# Working notes on an antibody Fv against a heavy-metal-associated domain from Helicobacter pylori

The chemical problem here is a crowded surface of mixed charge. Arginines and lysines sit close to glutamates on a small fold of helices and strands, so a side chain that suits one neighbor may repel the next. The binder is an antibody Fv, a heavy and a light chain, aimed at one helix, the loop after it and the strand beyond. Everything below, structures and outcomes alike, is computed: each verdict on binding rests on interface scores taken from predicted structures, not on measurement.

Target sequence: MKESFYIEGMTCTACSSGIERSLGRKSFVKKIEVSLLNKSANIEFNENETNLDEIFKLIEKLGYSPKKTLTKEKKNFLTLMLN

Starting Fv: VH: EVQLVQSGAEVKKPGASVKVSCKASGYTFTSNIMYWVRQAPGQGLEWIGEILIVRGNTNFNEKFKSRATLTVDTSTSTAYLELSSLRSEDTAVYYCARYGRVDYWGQGTLVTVSS VL: DIQMTQSPSSLSASVGDRVTITCKASQNIGDDAAWFQQKPGKAPKGLIRSDAPSQSGVPSRFSGSGSGTDFTLTISSLQPEDFATYYCQQFFGPEVTFGQGTKVEIK

The two are predicted to dock like this:
Amino acid sequence: MKESFYIEGMTCTACSSGIERSLGRKSFVKKIEVSLLNKSANIEFNENETNLDEIFKLIEKLGYSPKKTLTKEKKNFLTLMLN
Amino acid sequence: EVQLVQSGAEVKKPGASVKVSCKASGYTFTSNIMYWVRQAPGQGLEWIGEILIVRGNTNFNEKFKSRATLTVDTSTSTAYLELSSLRSEDTAVYYCARYGRVDYWGQGTLVTVSS
Amino acid sequence: DIQMTQSPSSLSASVGDRVTITCKASQNIGDDAAWFQQKPGKAPKGLIRSDAPSQSGVPSRFSGSGSGTDFTLTISSLQPEDFATYYCQQFFGPEVTFGQGTKVEIK
């Protein structure tokens, strides 16, 4: 299964690399790419062994905040800029 | 199914470099981290480092960081470990391995460093 | 750096015995642990990952338990082919480390 999501709380390349390392070592993760600049991630995982909610829990244990959608504050900022 | 096939044994002199290859088959090479381990005669397992195949970023045991280089060639599904400034203490069997449902290991490459 | 301390470093056992090997991590590693078997002159072979269910191709007499800091490998009824050295591994920290190994010998 392939999923894309956002990660808040990353402040440096060590943060994004640490998430990639931690998830990439898991038995059920096939592919992981984390973008510090886009504050986002792409993952491919075995849906028979895990799900996105469990992956989010792993990222939360590392100290970060994964989300499927942008935060309300970022959405409001983008809306104001477009006007 | 999953196979990791390593290059043959090597004999090197102190100060030289060695490059060990690890050819993967039976899975999608770009999906996983490849890691490297060595074992000196009569000793335990020592992790050298790893490479995230897609991004190519690496992470090393501090002991090897200045002398080890990990690379990949995705067109041949082959990973490489290069270790420079060899010493007699580097005499060991070098293994490639990958994380997965079960970790798979190459057959090992004996590197002998002698005068 | 996270240390993995195996116990015992060696043991002697007979065919049919129940064998237990323990591994203690120097800090909480969650379920980021694995066990490997190595026979003389051969590459290590993966047995158990704590983050995954038991895999086909590994005999059912091998089982792993534990999370956090204390991990155990159990061989319920030792077979002649099980005389080998066993290693635990942690893959939680930036650097991966192995235990020092446990040699299982014929009594």
């Amino acid at each position: 299964m392939k999923e894309s999501f956002y990660i808040e709380g990353m402040t440096c390349t060590a943060c994004s690399s640490g998430i990639e390392r931690s998830l990439g070592r898991k038995s059920f993760v096939k592919k992981i790419e984390v973008s510090l600049l886009n504050k986002s991630a792409n993952i491919e995982f075995n849906e028979n062994e895990t799900n996105l909610d469990e992956i989010f829990k792993l990222i939360e244990k590392l100290g970060y905040s994964p989300k499927k959608t942008l935060t309300k504050e970022k959405k409001n900022f983008l809306t104001l800029m477009l006007n | 199914e999953v196979q990791l096939v390593q290059s043959g044994a090597e004999v090197k002199k102190p100060g030289a470099s060695v490059k060990v290859s690890c050819k993967a088959s039976g899975y999608t090479f770009t999906s996983n981290i490849m890691y490297w381990v060595r074992q000196a005669p009569g000793q335990g397992l020592e992790w050298i480092g790893e490479i995230l195949i897609v991004r190519g970023n690496t992470n090393f045991n501090e002991k090897f960081k200045s002398r080890a280089t990990l690379t990949v060639d995705t067109s041949t599904s082959t990973a490489y470990l290069e270790l420079s400034s060899l010493r007699s203490e580097d005499t060991a069997v070098y293994y490639c391995a990958r994380y997965g449902r079960v970790d798979y290991w190459g057959q090992g490459t004996l590197v002998t460093v002698s005068s | 750096d996270i240390q993995m301390t195996q116990s015992p470093s060696s043991l002697s056992a007979s065919v049919g015995d129940r064998v237990t090997i323990t591994c203690k991590a120097s800090q909480n590693i969650g379920d980021d642990a694995a066990w490997f078997q190595q026979k003389p002159g051969k590459a290590p072979k993966g047995l158990i990952r704590s983050d995954a269910p038991s895999q086909s191709g590994v005999p059912s007499r091998f089982s792993g338990s534990g999370s956090g800091t204390d991990f155990t490998l159990t061989i319920s009824s030792l077979q002649p082919e099980d005389f080998a050295t066993y290693y635990c591994q942690q893959f939680f920290g930036p650097e991966v480390t192995f235990g020092q190994g446990t040699k299982v010998e014929i009594k």

Numbering runs sequentially along each chain as shown. H: and L: mark the binder's heavy and light chains; residues without a prefix belong to the target. The site includes Glu20, Arg21, Gly24 and Arg25 on the helix, Lys26 to Val29 in the loop, and Lys30 to Val34 on the strand, with Glu44 and Glu49 nearby.

## Arg25 and Lys26, facing CDR-H2 and CDR-L1

The first mutant carries H:E50Y. It scores far below the working design, which stays as it is. H:Glu50, in CDR-H2, forms a salt bridge with Arg25. With tyrosine the model gives no placement worth trusting, so new contacts can't be read. The likely problem is that an uncharged ring leaves Arg25 without its negative partner.

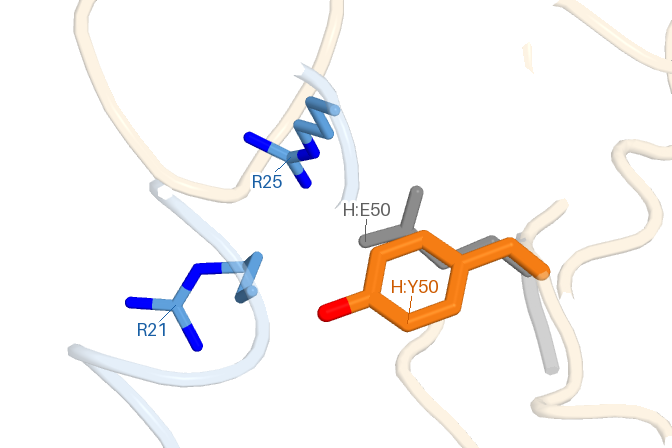
H:E50Y in close-up, with the old side chain in gray, the new one in orange and target residues Arg21 and Arg25 in blue; the mutant is laid onto the earlier design's pose. In every panel, a dashed line is a polar contact in that particular model; the text follows the consensus of the predictions, so the two can differ.

Next comes L:D31T, in CDR-L1. It scores level with the working design and is predicted to be harmless; it is not carried forward. L:Asp31 forms a salt bridge with Lys26, while L:Thr31 holds no lasting contact, and L:Asp51 also stops packing against Lys26. The neighboring L:Asp32 still pairs with Lys26, which may be why the loss costs so little.

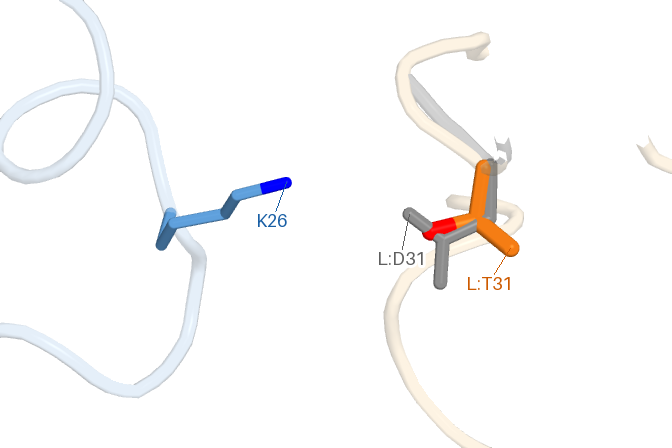
L:D31T in close-up, beside target residue Lys26.

H:E50I returns to CDR-H2. This mutation is predicted to be strongly harmful, and the working design is unchanged. Again the salt bridge to Arg25 is what the original residue offers, and again the mutant's pose is too uncertain to interpret. Isoleucine is smaller than tyrosine but just as unable to answer a positive charge, so the missing charge remains the simplest explanation.

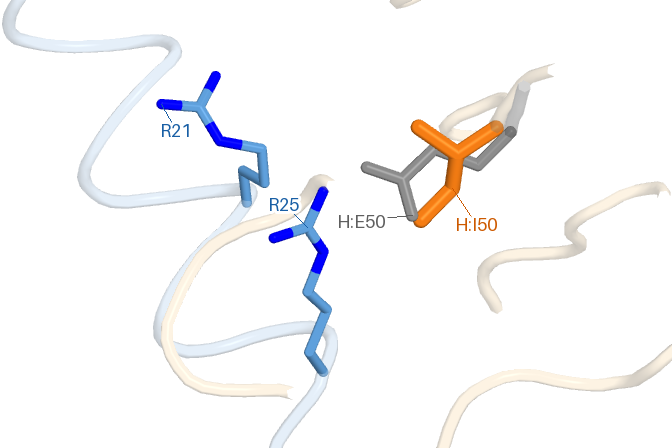
H:E50I in close-up, laid onto the earlier design's pose, with target residues Arg21 and Arg25.

## Lys30 and Lys31, facing CDR-H1

H:S31D puts an acid in CDR-H1. The mutant scores above the working design and replaces it. H:Ser31 only grazes Lys30 and Lys31; H:Asp31 packs against Lys30 and forms a salt bridge with Lys31, though it also lies near the like-charged Glu44. Around it, the side chain of H:Asn32 gains a hydrogen bond to the backbone of Val29, the backbones of H:Asn32 and Lys30 pair, and H:Arg55 packs on Glu33. A negative charge beside two lysines is the probable source of the gain.

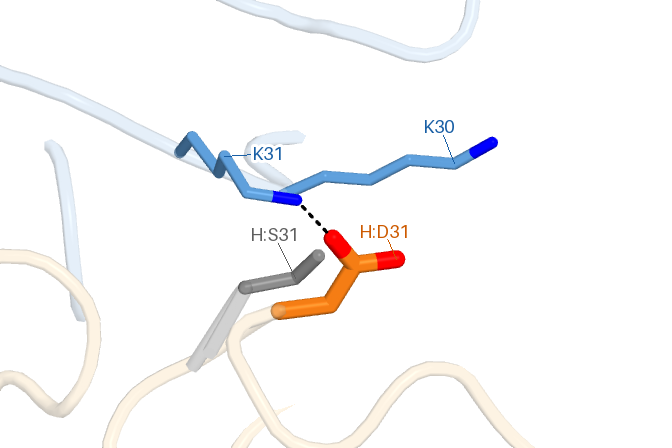
H:S31D in close-up, with target residues Lys30 and Lys31.

A triple mutant follows: H:T30P + H:E50Q + L:D51F. It scores far below the working design and is dropped. Before the change, H:Thr30 makes only slight contact with Lys30 and Lys31, H:Glu50 pairs with Arg25, and L:Asp51, in CDR-L2, packs against Lys26 and Ser27 while its side chain hydrogen-bonds to the backbone of Ser27. No reliable pose shows what replaces these contacts. Glutamine is close to glutamate in size but neutral, so lost charge at H:50 may contribute; the three effects can't be separated.

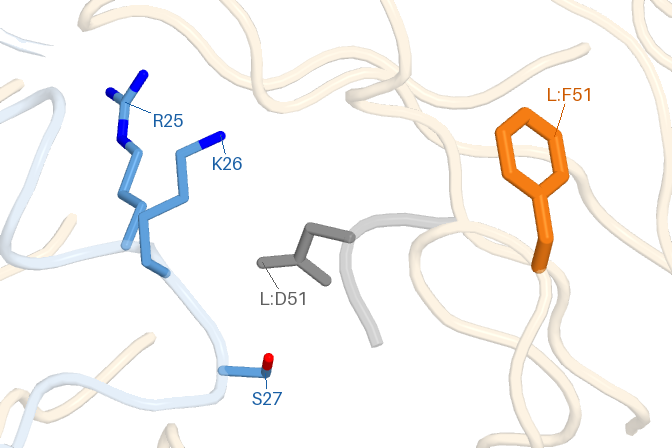
L:D51F in close-up, laid onto the earlier design's pose, with target residues Arg25, Lys26 and Ser27.

## Gly24 and the helix surface

H:I33P + H:L52R changes two residues that lie over the helix. The pair is predicted to be harmful, and the working design stays. H:Pro33 still packs on Gly24, as H:Ile33 does. H:Arg52 keeps the packing of H:Leu52 on Glu20 but gives up Ile32, and no salt bridge appears. Both hydrogen bonds from H:Asn32, to Val29 and Lys30, disappear, along with the close approach of H:Asp31 to Glu44. Rigid proline may disturb its neighbor in the loop, but the pair doesn't show which mutation costs more.

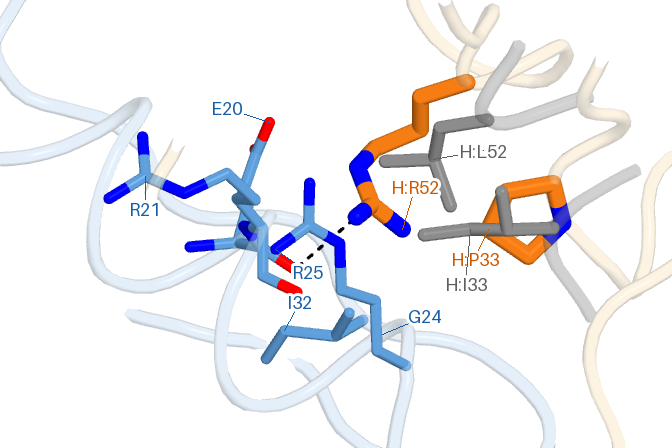
H:I33P and H:L52R in close-up, with target residues Glu20, Arg21, Gly24, Arg25 and Ile32.

On the light chain, L:P94A trims a CDR-L3 side chain. The outcome is neutral: the mutant scores about the same, and proline is kept. Packing against Arg21 goes, but the backbone at L:94 still hydrogen-bonds to Arg25, and H:Thr30 gains a hydrogen bond to Lys31. The backbone contact evidently doesn't need proline's ring, which fits the small effect.

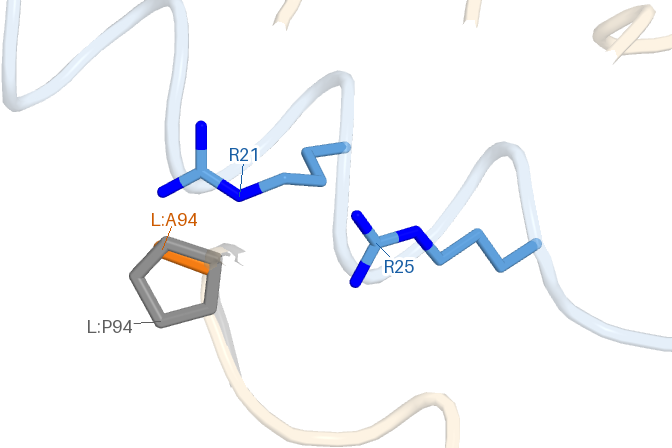
L:P94A in close-up, with target residues Arg21 and Arg25.

H:I33R + H:E50Q + H:G100E spans all three heavy-chain loops. It scores far below the working design and goes no further. H:Ile33 packs on Gly24, H:Glu50 pairs with Arg25, and H:Gly100 has only a passing contact with Ser27. The mutant has no dependable pose. Adding a positive charge at H:33 while removing a negative one at H:50 is a poor match for nearby Arg25, though the model can't apportion the loss.

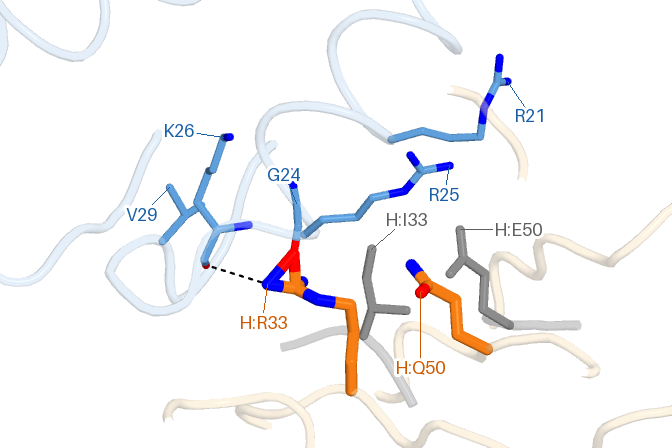
H:I33R and H:E50Q in close-up, with target residues Arg21, Gly24, Arg25, Lys26 and Val29.

## The loop after the helix, facing the light chain and CDR-H3

L:R49N + L:G93A alters a framework residue and a CDR-L3 glycine. Together they are predicted to be strongly harmful, so neither is kept. The side chain of L:Arg49 hydrogen-bonds to the backbone of Arg25 and packs on Ser27; L:Asn49 only packs on Arg25. The backbone of L:Gly93 hydrogen-bonds to Arg25, whereas L:Ala93 just brushes Arg21. The whole pose shifts as well. Asparagine is much shorter than arginine and may not span the same distance, but the shift blurs any residue-by-residue account.

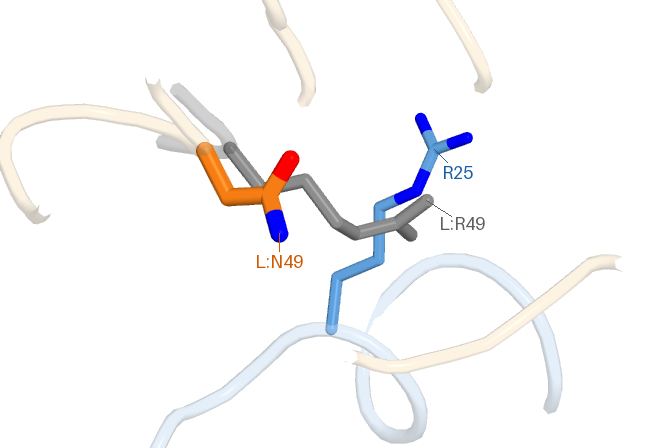
L:R49N in close-up, with the old binder laid onto the new pose and target residue Arg25 drawn.

H:T30R + H:Y99R + L:D32E is the next mutant. It scores far below the working design, which remains in place. H:Arg30 comes close to the like-charged Lys31. H:Arg99 packs on Arg25, as H:Tyr99 does, and L:Glu32 preserves the salt bridge to Lys26. Elsewhere, H:Asn32 loses its bond to the backbone of Val29, and H:Arg101 its backbone pairing with Ser27. Two added positive charges facing a basic patch are a reasonable suspect.

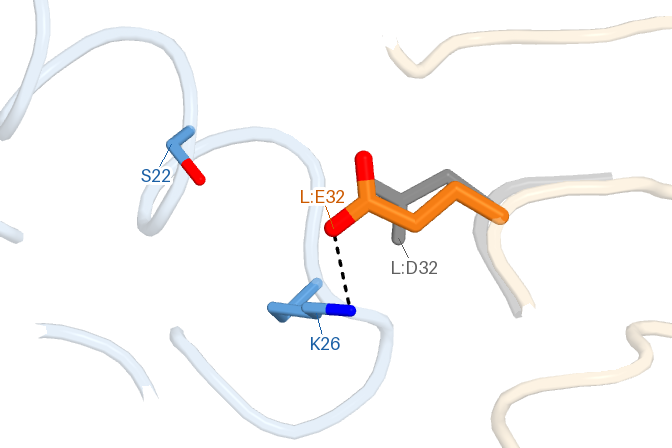
L:D32E in close-up, with target residues Ser22 and Lys26.

H:Y99I + H:R101K + L:D32W touches the same region. This mutant is also predicted to be strongly harmful and is set aside. H:Tyr99 packs on Arg25; H:Arg101 packs on and forms a salt bridge with Glu49, and its backbone pairs with that of Ser27; L:Asp32 bridges to Lys26. None of the replacements can be placed with confidence. Tryptophan has no charge to offer Lys26, which may be part of the loss, but the share of each mutation is unknown.

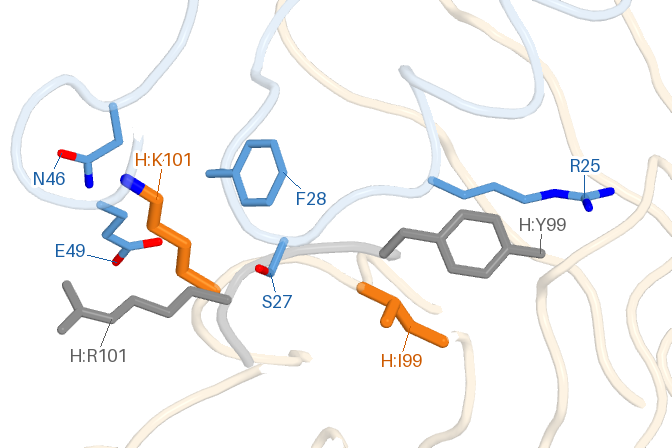
H:Y99I and H:R101K in close-up, laid onto the earlier design's pose, with target residues Arg25, Ser27, Phe28, Asn46 and Glu49.

## Glu20 and Glu33, facing CDR-H2

H:T28L + H:R55L + L:V96A scores far below the working design and is not adopted. H:Arg55 forms a salt bridge with Glu20 and packs on Glu33; H:Leu55 packs on both glutamates but can't pair with either. The other two positions matter little to the contacts: H:Thr28 grazes Lys31 and H:Leu28 holds nothing, while valine and alanine at L:96 both merely touch Arg25. Contacts from H:Asp31 to Lys30, H:Asn32 to Val29 and H:Val54 to Glu33 also vanish. A greasy side chain between two acids looks like a poor fit, though the triple change leaves this unproven.

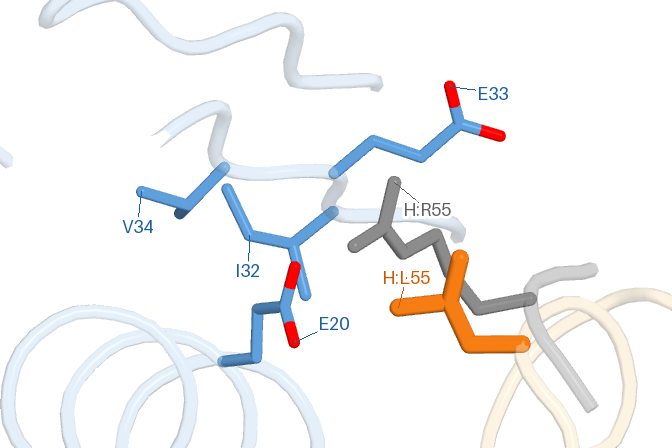
H:R55L in close-up, with target residues Glu20, Ile32, Glu33 and Val34.

## Lys26 and Arg25 again, facing CDR-L1 and CDR-H3

L:D32S isolates one light-chain position. It is predicted to be harmful, and aspartate stays. The salt bridge to Lys26 becomes a hydrogen bond. A neutral hydroxyl probably answers a lysine less well than a full negative charge does.

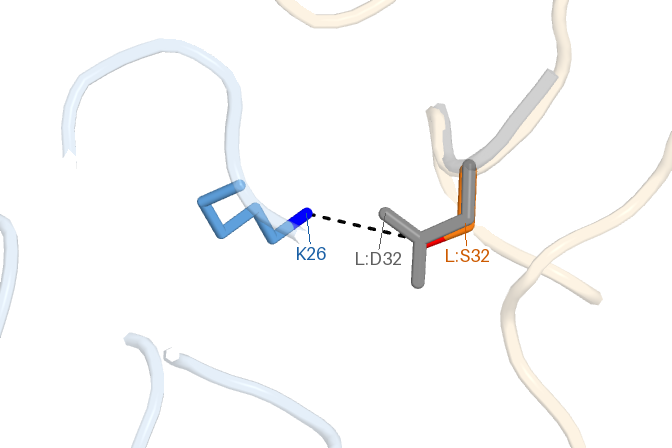
L:D32S in close-up, with target residue Lys26.

H:Y99F + L:D32E scores below the working design, so it too is left behind. L:Glu32 keeps the salt bridge with Lys26, but H:Phe99 no longer holds the steady packing on Arg25 that H:Tyr99 has. That lost contact may explain the drop. The contacts don't say why so small a change, one hydroxyl, should loosen it, and the longer acid at L:32 may carry some of the cost.

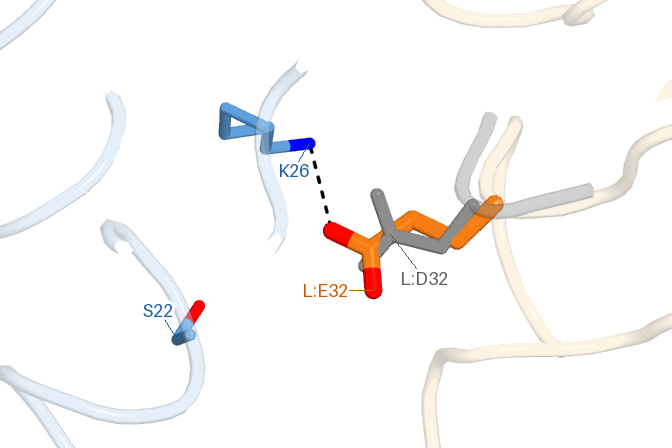
L:D32E in close-up, with target residues Ser22 and Lys26.

## The loop backbone and Glu20, facing CDR-H1 and CDR-H2

H:N32R + H:N57R brings in two arginines. The mutant scores above the working design and becomes the new one. H:Asn32 already bonds to the backbones of Val29 and Lys30; H:Arg32 keeps both links, adds a side-chain hydrogen bond to the backbone of Ser27, and packs on Val29 and Lys30. H:Asn57 has a hydrogen bond to Glu20, which H:Arg57 turns into a salt bridge while packing on Ser17, Glu20 and Arg21. Opposite charge at Glu20 and longer reach at H:32 both make sense as causes, but the two mutations are never tested apart.

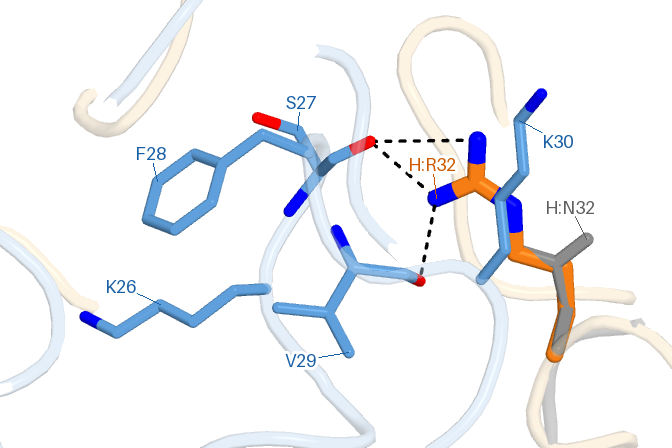
H:N32R in close-up, with target residues Lys26, Ser27, Phe28, Val29 and Lys30.

## Gly24 again, and the edge of CDR-H2

H:I33F is a single mutation over the helix. It scores far below the working design and is rejected. H:Ile33 packs on Gly24 and Arg25; H:Phe33 packs on Glu20, Arg21 and Gly24 instead. It has no shortage of contacts, so the trouble is more likely the bulk of the ring in a space that suits isoleucine.

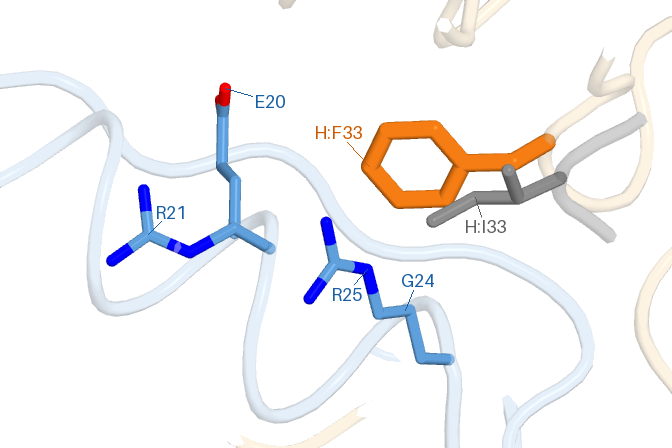
H:I33F in close-up, with target residues Glu20, Arg21, Gly24 and Arg25.

H:I33M + L:D51T + L:F91M comes next. The combination is predicted to be strongly harmful, and the working design stands. H:Met33 still packs on Gly24 and Arg25, and L:Met91 keeps both the backbone hydrogen bond and the packing to Arg25. L:Thr51, however, loses every contact L:Asp51 makes with Ser27, from backbone and side chain alike. H:Arg32 also loses its packing on Val29 and its backbone pairing with Lys30, while H:Asn59 gains packing on Arg21. The clearest loss is at L:51, so it probably contributes, without being shown to act alone.

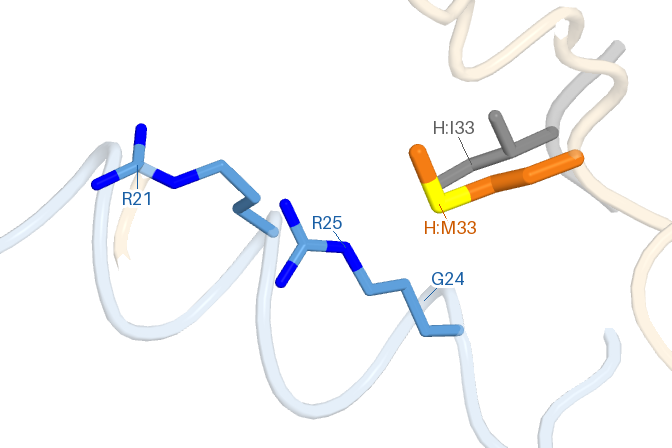
H:I33M in close-up, with target residues Arg21, Gly24 and Arg25.

H:L52N + H:R55S + L:P94A scores above the working design and takes its place. H:Leu52 packs on Glu20 and Ile32; H:Asn52 hydrogen-bonds to Glu20 and, through its side chain, to the backbone of Ile32. H:Ser55 swaps the salt bridge of H:Arg55 with Glu20 for a hydrogen bond, still packs on Glu33, and gives up the bond to the backbone of Val34, which H:Arg57 now makes. L:Ala94 loses Arg21 but keeps its backbone bond to Arg25. Some packing by H:Asp31, H:Arg32 and H:Ile33 is lost. Polar groups suit this acidic edge, and H:Arg57 may cover for the missing arginine; how the gain divides among the three is unknown.

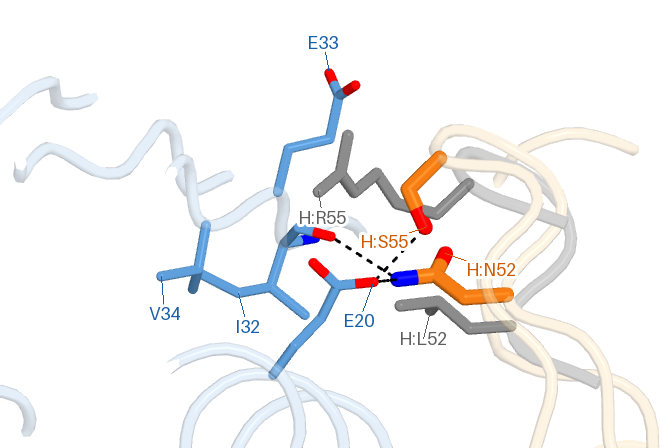
H:L52N and H:R55S in close-up, with target residues Glu20, Ile32, Glu33 and Val34.

## The best design

This last mutant is the best of the series, predicted to be far better than the starting Fv, with a confidently modelled interface. It carries H:S31D, H:N32R, H:L52N, H:R55S, H:N57R and L:P94A.

Final Fv: VH: EVQLVQSGAEVKKPGASVKVSCKASGYTFTDRIMYWVRQAPGQGLEWIGEINIVSGRTNFNEKFKSRATLTVDTSTSTAYLELSSLRSEDTAVYYCARYGRVDYWGQGTLVTVSS VL: DIQMTQSPSSLSASVGDRVTITCKASQNIGDDAAWFQQKPGKAPKGLIRSDAPSQSGVPSRFSGSGSGTDFTLTISSLQPEDFATYYCQQFFGAEVTFGQGTKVEIK

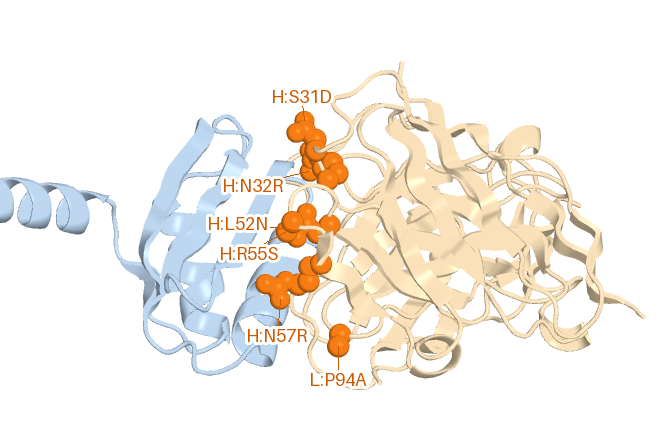
The whole final complex, with the target in pale blue, the binder in pale orange and the side chains that differ from the start as orange spheres.

## What this target wants from a binder

The predictions favor acids against the basic patch. H:50 should stay glutamate for Arg25: tyrosine and isoleucine each fail alone, and glutamine appears only in losing combinations. Aspartate at H:31 suits Lys30 and Lys31. At L:32 aspartate is favored over serine for Lys26; glutamate keeps the salt bridge but was tried only beside changes at H:99. L:31 is more forgiving. Aspartate at L:51 looks worth keeping for Ser27, though its replacements never came alone.

Against Glu20, the predictions favor a positive or polar edge: arginine at H:57, with asparagine at H:52 and serine at H:55 once that arginine is present. Leucine at H:55 came only in a losing group. Arginine at H:32 can work among lysines, apparently by reaching the loop's backbone.

H:33 is best left as isoleucine. Phenylalanine fails alone, and proline, arginine and methionine fail in company. Tyrosine at H:99, arginine at H:101, and L:Arg49 with L:Gly93 are also safer unchanged, on evidence from combined mutations only. L:94 tolerates alanine, since its backbone makes the lasting contact.

Above all, avoid leaving Arg25 or Lys26 without an acid, adding positive charge beside Lys31, or forcing bulk over Gly24.